Designing a minibinder against BamE

The binder covered a surface of loops and strands, mixing aromatic and charged side chains, on outer membrane protein assembly factor BamE from Alteromonadales. The starting design, an 82-residue minibinder, met this surface with its second and third helices.

Target sequence: MKSLILFFPILLAGCDKQVLPSGSYELNFVSSVWKKSESAKWREGEDSVRQQMLGSLINENLAGKSREQIINLLGSPSTKMDPDGEGPSLSYPTGPQRESYFAVDYEWLIIQFDSKNNYKSYYLASD

Starting binder sequence: GADYYYRLYLRYARYFSERDRNTIELLYDQYRYYARRVRAAGGSPRRNPRAYRDMLRARVLLKERVLRAMRAAARRLWRARQ

Structure prediction before any mutation:
């Protein structure tokens, strides 16, 4: 059951250097490009544009930002990934799952905040 | 074929969840890619059997996901009327 297994390699130690799938460091983050509707779309033979920006986004563009600043940076978040009201976190589709040559589900960036609504951590999840 | 279910999806997409829309678009993009590879192999499905298999897989999954999403949308609209 391929789609029942979460994108497991994303279990990070929290405070450490974050390990992202290879291909996540190919592009510098650019907010206007991230916001384009096609930036999360499947592309033959390579990761989506959002997936290629993840390293730059996470390592260079989230620290020290409030939830509102991140919404301004990334655009309107999805509410669908957590319909049960996880509340303060933000969800963004990044692209197809990267573990399978034939992807059937999406990869999601989940951004979490501290009690003052400032960036705390992230993780990647699968549908 | 796959084009029929994709057009059905487009007709009703505004009632679909973002998750369902993303997955349907993903499956259709892959279908089109593998269909092009089958055509590029001379139009014979058997000249590139892996692309042919993946094309068919994408078609089946697209159909299933569109129909499932239609049922979910219909249930949401029905409950909203109650």
């Amino acid at each position: 059951m391929k789609s029942l297994i979460l994108f497991f390699p994303i279990l990070l130690a929290g405070c450490d250097k974050q390990v992202l799938p290879s291909g996540s460091y190919e592009l510098n983050f650019v907010s206007s490009v991230w916001k384009k509707s096609e930036s999360a779309k499947w592309r033959e033979g390579e990761d989506s544009v959002r997936q290629q920006m993840l390293g730059s986004l996470i390592n260079e563009n989230l620290a020290g930002k409030s939830r509102e600043q991140i919404i301004n940076l990334l655009g309107s978040p999805s509410t669908k990934m957590d319909p049960d009201g996880e509340g303060p976190s933000l969800s963004y589709p990044t692209g197809p799952q990267r573990e399978s040559y034939f992807a059937v589900d999406y990869e999601w960036l989940i951004i979490q905040f501290d009690s003052k609504n400032n960036y705390k951590s992230y993780y990647l999840a699968s549908d | 074929g796959a084009d029929y279910y994709y057009r059905l999806y487009l007709r009703y997409a505004r009632y679909f969840s973002e998750r369902d829309r993303n997955t349907i678009e993903l499956l259709y993009d892959q279908y089109r890619y593998y269909a092009r590879r089958v055509r590029a192999a001379g139009g014979s499905p058997r000249r590139n059997p892996r692309a042919y298999r993946d094309m068919l897989r994408a078609r089946v999954l697209l159909k299933e996901r569109v129909l499932r999403a239609m049922r979910a949308a219909a249930r949401r609209l029905w409950r909203a009327r109650q």

All structures and binding effects described here were computed, not measured. Every replacement was made in the binder, on the best design so far, called the current lead, and was judged against it.

Design 1. E18S and Y33N shortened two side chains on helix 2. Glu18 had hydrogen-bonded to target Ser78, while Tyr33 had rested against target Trp42 and Glu44 and hydrogen-bonded to the latter. Predicted affinity for the variant fell sharply, and the starting design remained the lead. No reliable pose emerged. The shorter residues may have fallen short of their partners, but neither could be blamed alone.

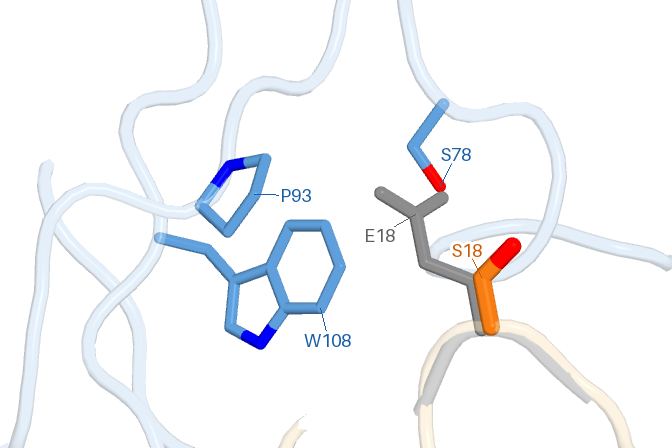
E18S, laid onto the earlier pose near target Ser78, Pro93 and Trp108, with the old side chain gray, the new one orange and target residues blue. Throughout, dashed lines are the polar contacts of just the one model drawn; the text follows the consensus of the predictions, so the two can differ.

Design 2. E18M removed the same hydrogen bond to target Ser78, and Q30H replaced a glutamine that lay against target Trp42 and Phe102 and bonded to the Ala103 backbone. The pair appeared detrimental to predicted binding and was dropped. The pose was uncertain. Methionine is a poor hydrogen-bond partner and histidine is less flexible than glutamine, so either could have contributed.

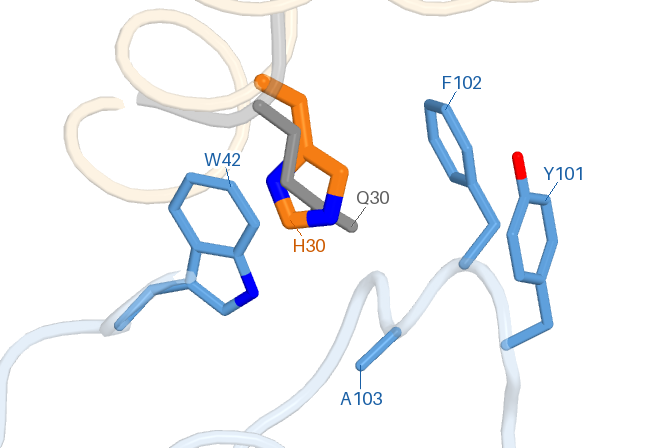
Q30H with target Trp42, Tyr101, Phe102 and Ala103.

Design 3. R57K exchanged one positive residue for another on helix 3, where arginine had leaned on target Phe102. Modelled binding held about level, and the lead was unchanged. Lysine touched the same ring, with small contact shifts elsewhere, suggesting that arginine's guanidinium group was dispensable.

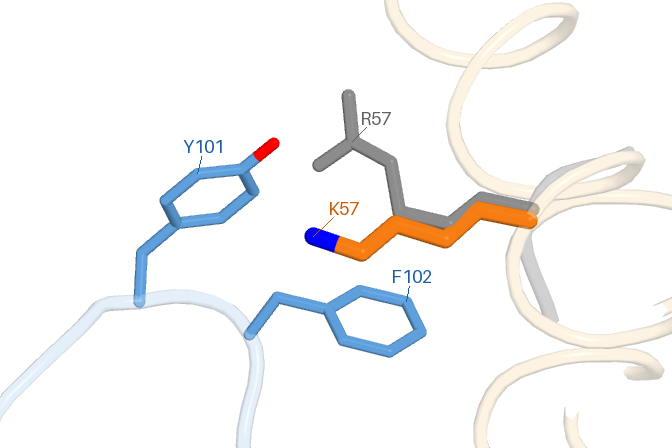
R57K with target Tyr101 and Phe102.

Design 4. A58W and L61W put two large rings on helix 3. Ala58 had sat against target Phe102, and Leu61 had grazed Phe102 and Val104. Predicted affinity dropped steeply, and the pair was discarded. With no dependable pose, crowding of that target loop was a plausible but unconfirmed cause.

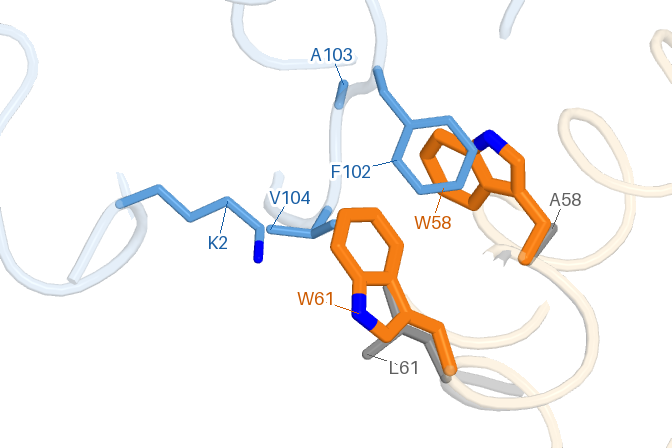
A58W and L61W, laid onto the earlier pose near target Phe102, Ala103 and Val104.

Design 5. T23F replaced a helix 2 threonine that only brushed target Val104, Tyr106 and Asp127, while R57Y replaced the arginine on target Phe102. Together they appeared severely detrimental to computed binding and were not kept. The complex could not be modelled with confidence. A rigid, nonpolar ring at position 23 may have suited the nearby target aspartates poorly, though its effect was not isolated.

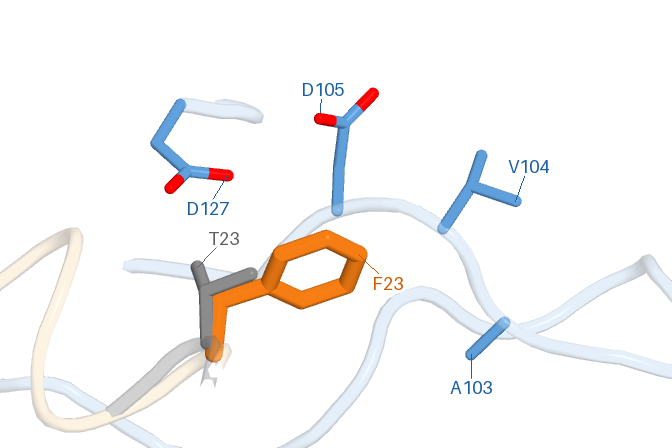
T23F with target Ala103, Val104, Asp105 and Asp127.

Design 6. L26D placed a carboxylate in the middle of helix 2, where leucine had nestled among target Trp42, Pro96, Ala103, Val104, Asp105 and Tyr106. In the prediction, binding worsened greatly, so leucine stayed. No trustworthy pose was found. Burying a charge in this largely hydrophobic pocket would cost it its surrounding water, which probably compounded the loss of leucine's packing.

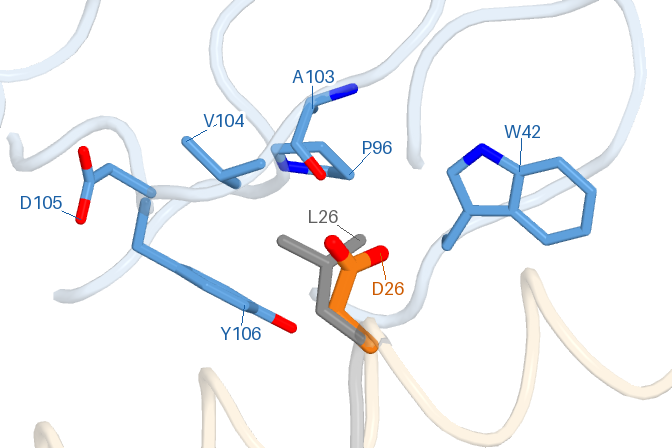
L26D, laid onto the earlier pose among target Trp42, Pro96, Val104 and Tyr106.

Design 7. R57W tried an indole in place of the arginine beside target Phe102. Predicted affinity stayed about the same, and the lead stood. Tryptophan only skimmed Phe102, while binder Asp54 gained packing against target Tyr101. Position 57 thus seemed tolerant, which hinted that T23F had been the more disruptive part of design 5.

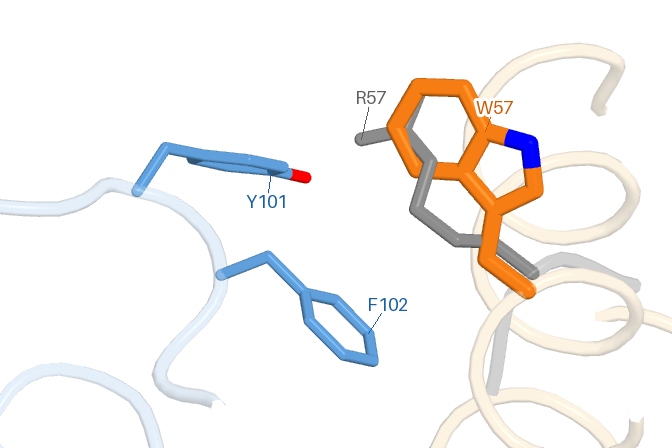
R57W with target Tyr101 and Phe102.

Design 8. N22L replaced an asparagine lying against target Tyr106, and D54H replaced an aspartate hydrogen-bonded to target Tyr101. The combination appeared strongly beneficial to predicted binding and became the current lead. Leu22 reached target Pro93 and Trp108 as well as Tyr106, His54 settled on target Phe102, and binder Arg65 gained a hydrogen bond to the target's Val104 backbone. Both replacements plausibly covered hydrophobic surface better, but their shares could not be separated.

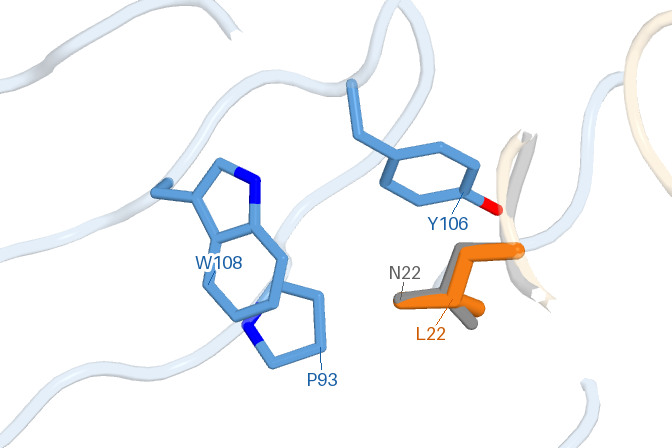
N22L with target Pro93, Tyr106 and Trp108.

Design 9. S17A removed a hydroxyl from a binder loop residue that had scarcely reached target Lys80. Computed binding was essentially unchanged, so serine was retained. Alanine made no lasting contact, and although binder Leu61 now met target Phe102, this peripheral position seemed to matter little.

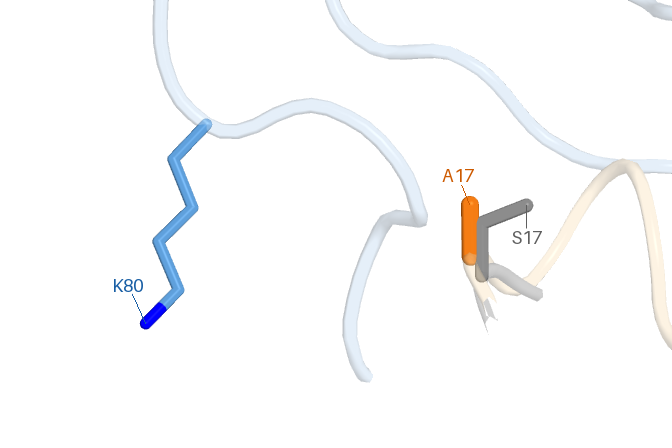
S17A with target Lys80.

Design 10. D29R reversed a charge on helix 2. The aspartate had formed a salt bridge with target Lys41 at the start, but in the current lead it only grazed target Trp42. Predicted affinity went down, and the replacement was rejected. Arginine paired with target Glu38 and lay against Lys41 and Trp42. Repulsion from Lys41 may have outweighed the new salt bridge.

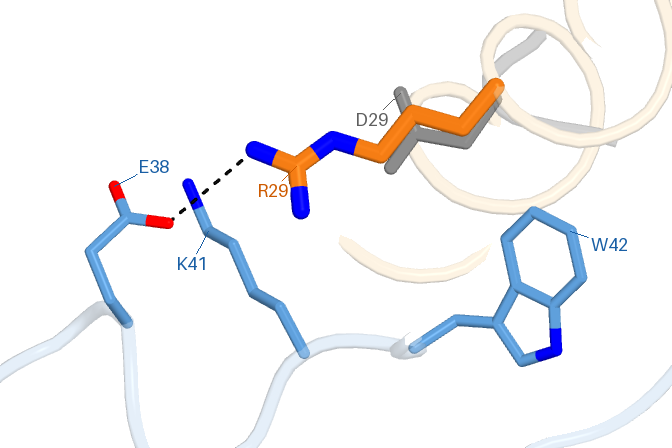
D29R with target Glu38, Lys41 and Trp42.

Design 11. Q30K replaced the glutamine that touched target Trp42 and Phe102 and bonded to the Ala103 backbone. It appeared beneficial to modelled binding and joined the lead. Lysine kept all these interactions, so its own contacts did not explain the gain. A flexible chain carrying a positive charge may suit these electron-rich rings. Nearby packing also shifted, and binder Thr23 gained a hydrogen bond to target Asp105.

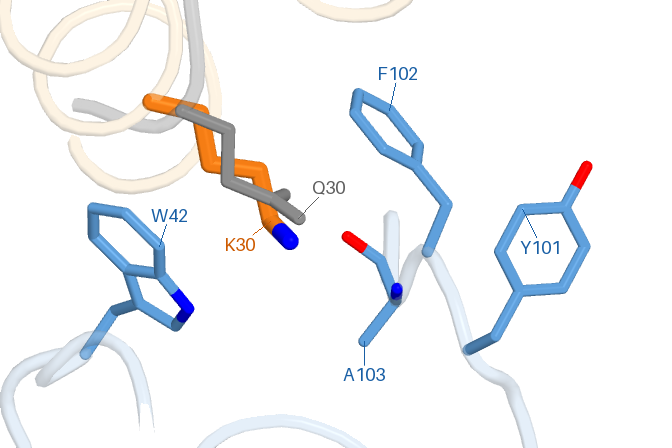
Q30K with target Trp42, Tyr101, Phe102 and Ala103.

Design 12. L22W enlarged the residue on target Pro93, Tyr106 and Trp108, while Y34K replaced a tyrosine that rested on target Trp42 and hydrogen-bonded to Glu44. Binding was predicted to worsen, and neither was kept. Trp22 extended its contacts to target Ala40 and Lys41, and Lys34 formed a salt bridge with Glu44 but left Trp42. Lost aromatic packing or excess bulk could each have been responsible.

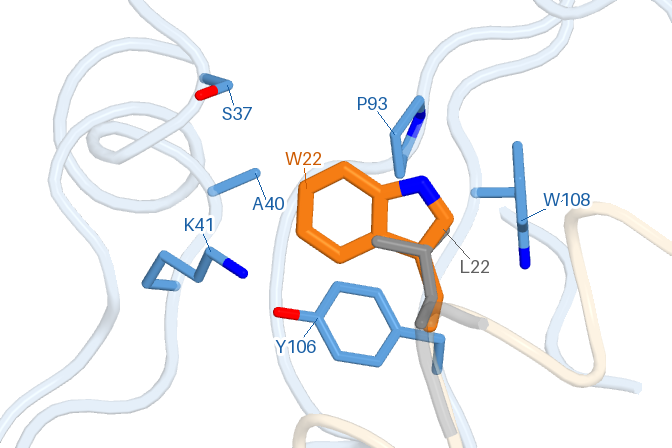
L22W with target Ala40, Lys41, Pro93, Tyr106 and Trp108.

Design 13. R65T shortened a helix 3 residue that by now formed a salt bridge with target Asp105. Predicted affinity declined, so arginine stayed. Threonine made no persistent contact, binder Thr23 lost its bond to Asp105, and binder Leu27 left target Val104. Reaching this aspartate from helix 3 probably required a long, positive side chain.

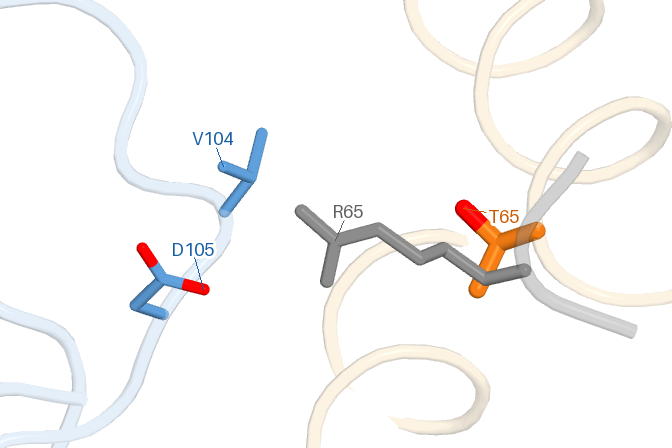
R65T with target Val104 and Asp105.

Design 14. G1D changed the binder's first residue, which had no stable contact with the target, and T23K replaced the threonine hydrogen-bonded to target Asp105. The pair appeared beneficial to computed binding and became the current lead. Asp1 stayed clear of the target, whereas Lys23 formed salt bridges with target Asp105 and Asp127 and bonded to the Asp127 backbone. Charge complementarity at this acidic spot was a likely reason, although neither replacement was tested alone.

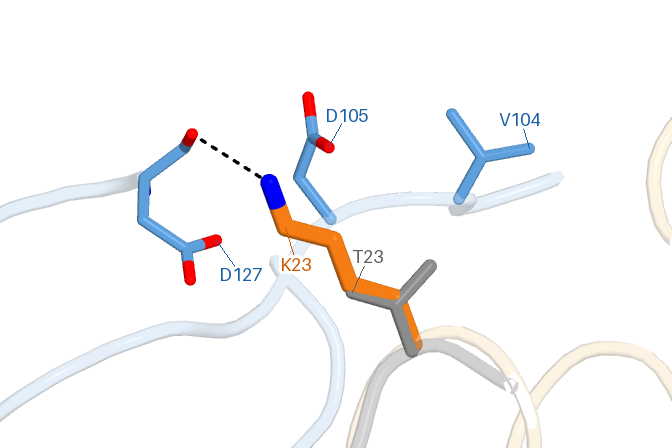
T23K with target Val104, Asp105 and Asp127.

Design 15. Y33K replaced the tyrosine lying against target Trp42 and Glu44. Modelled binding weakened, and the lead was unchanged. Lysine touched both and formed a salt bridge with Glu44, as did binder Arg37, but binder Tyr34 lost its hold on Trp42 and Glu44. The ring at position 33 may have supported its neighbour in a way that exposed ion pairs could not.

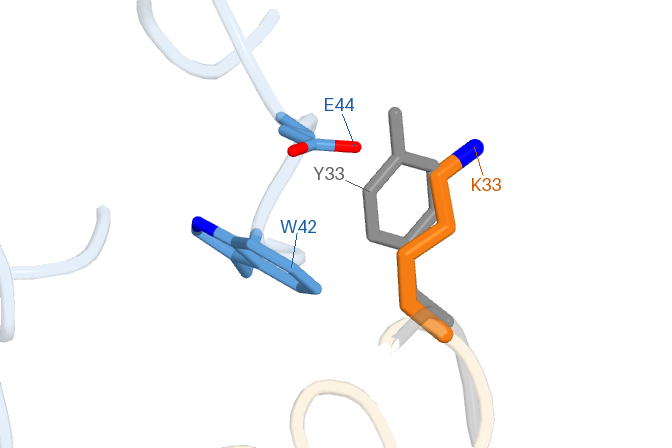
Y33K with target Trp42 and Glu44.

Design 16. H54I put a branched aliphatic residue where histidine had packed against target Tyr101 and Phe102. Predicted affinity decreased, and histidine was kept. Isoleucine touched only Phe102, and binder Arg50 lost its salt bridge with target Glu44. A flat, polar ring seemed to fit this aromatic pair better than hydrophobic bulk alone.

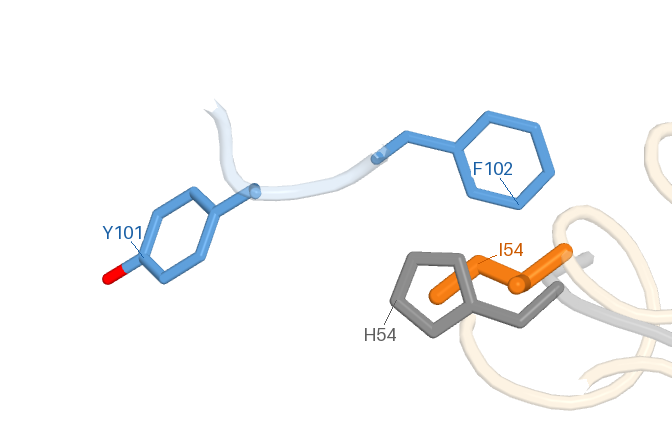
H54I with target Tyr101 and Phe102.

The best overall was design 14, which carried G1D, N22L, T23K, Q30K and D54H. It had a confidently modelled interface and was predicted to bind far better than the starting design.

Final binder sequence: DADYYYRLYLRYARYFSERDRLKIELLYDKYRYYARRVRAAGGSPRRNPRAYRHMLRARVLLKERVLRAMRAAARRLWRARQ

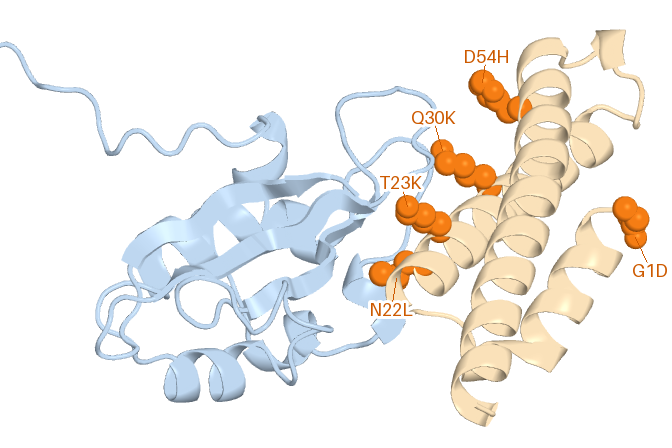
The final complex, with the target pale blue, the binder pale orange and side chains that differ from the start as orange spheres.

The predictions favored a hydrophobic centre on helix 2, with binder Leu26 among target Trp42, Pro96, Val104 and Tyr106, and binder Leu22 on target Pro93, Tyr106 and Trp108. Around it they favored long, positive side chains: binder Lys23 and Arg65 at target Asp105, with Lys23 also reaching Asp127, and binder Lys30 against target Trp42 and Phe102. Rings were preferred at binder Tyr33, and probably Tyr34, beside target Trp42 and Glu44, and at binder His54 against target Tyr101 and Phe102. Binder positions 17 and 57 tolerated the single replacements tried.

The same predictions argued against a negative charge at binder position 26, a positive one at 29 near target Lys41, a short residue at 65, and trading the tyrosine packing for salt bridges. With less certainty, because these changes came in pairs, they also disfavored large rings at 22, 23, 58 and 61 and the loss of binder Glu18's hydrogen bond to target Ser78.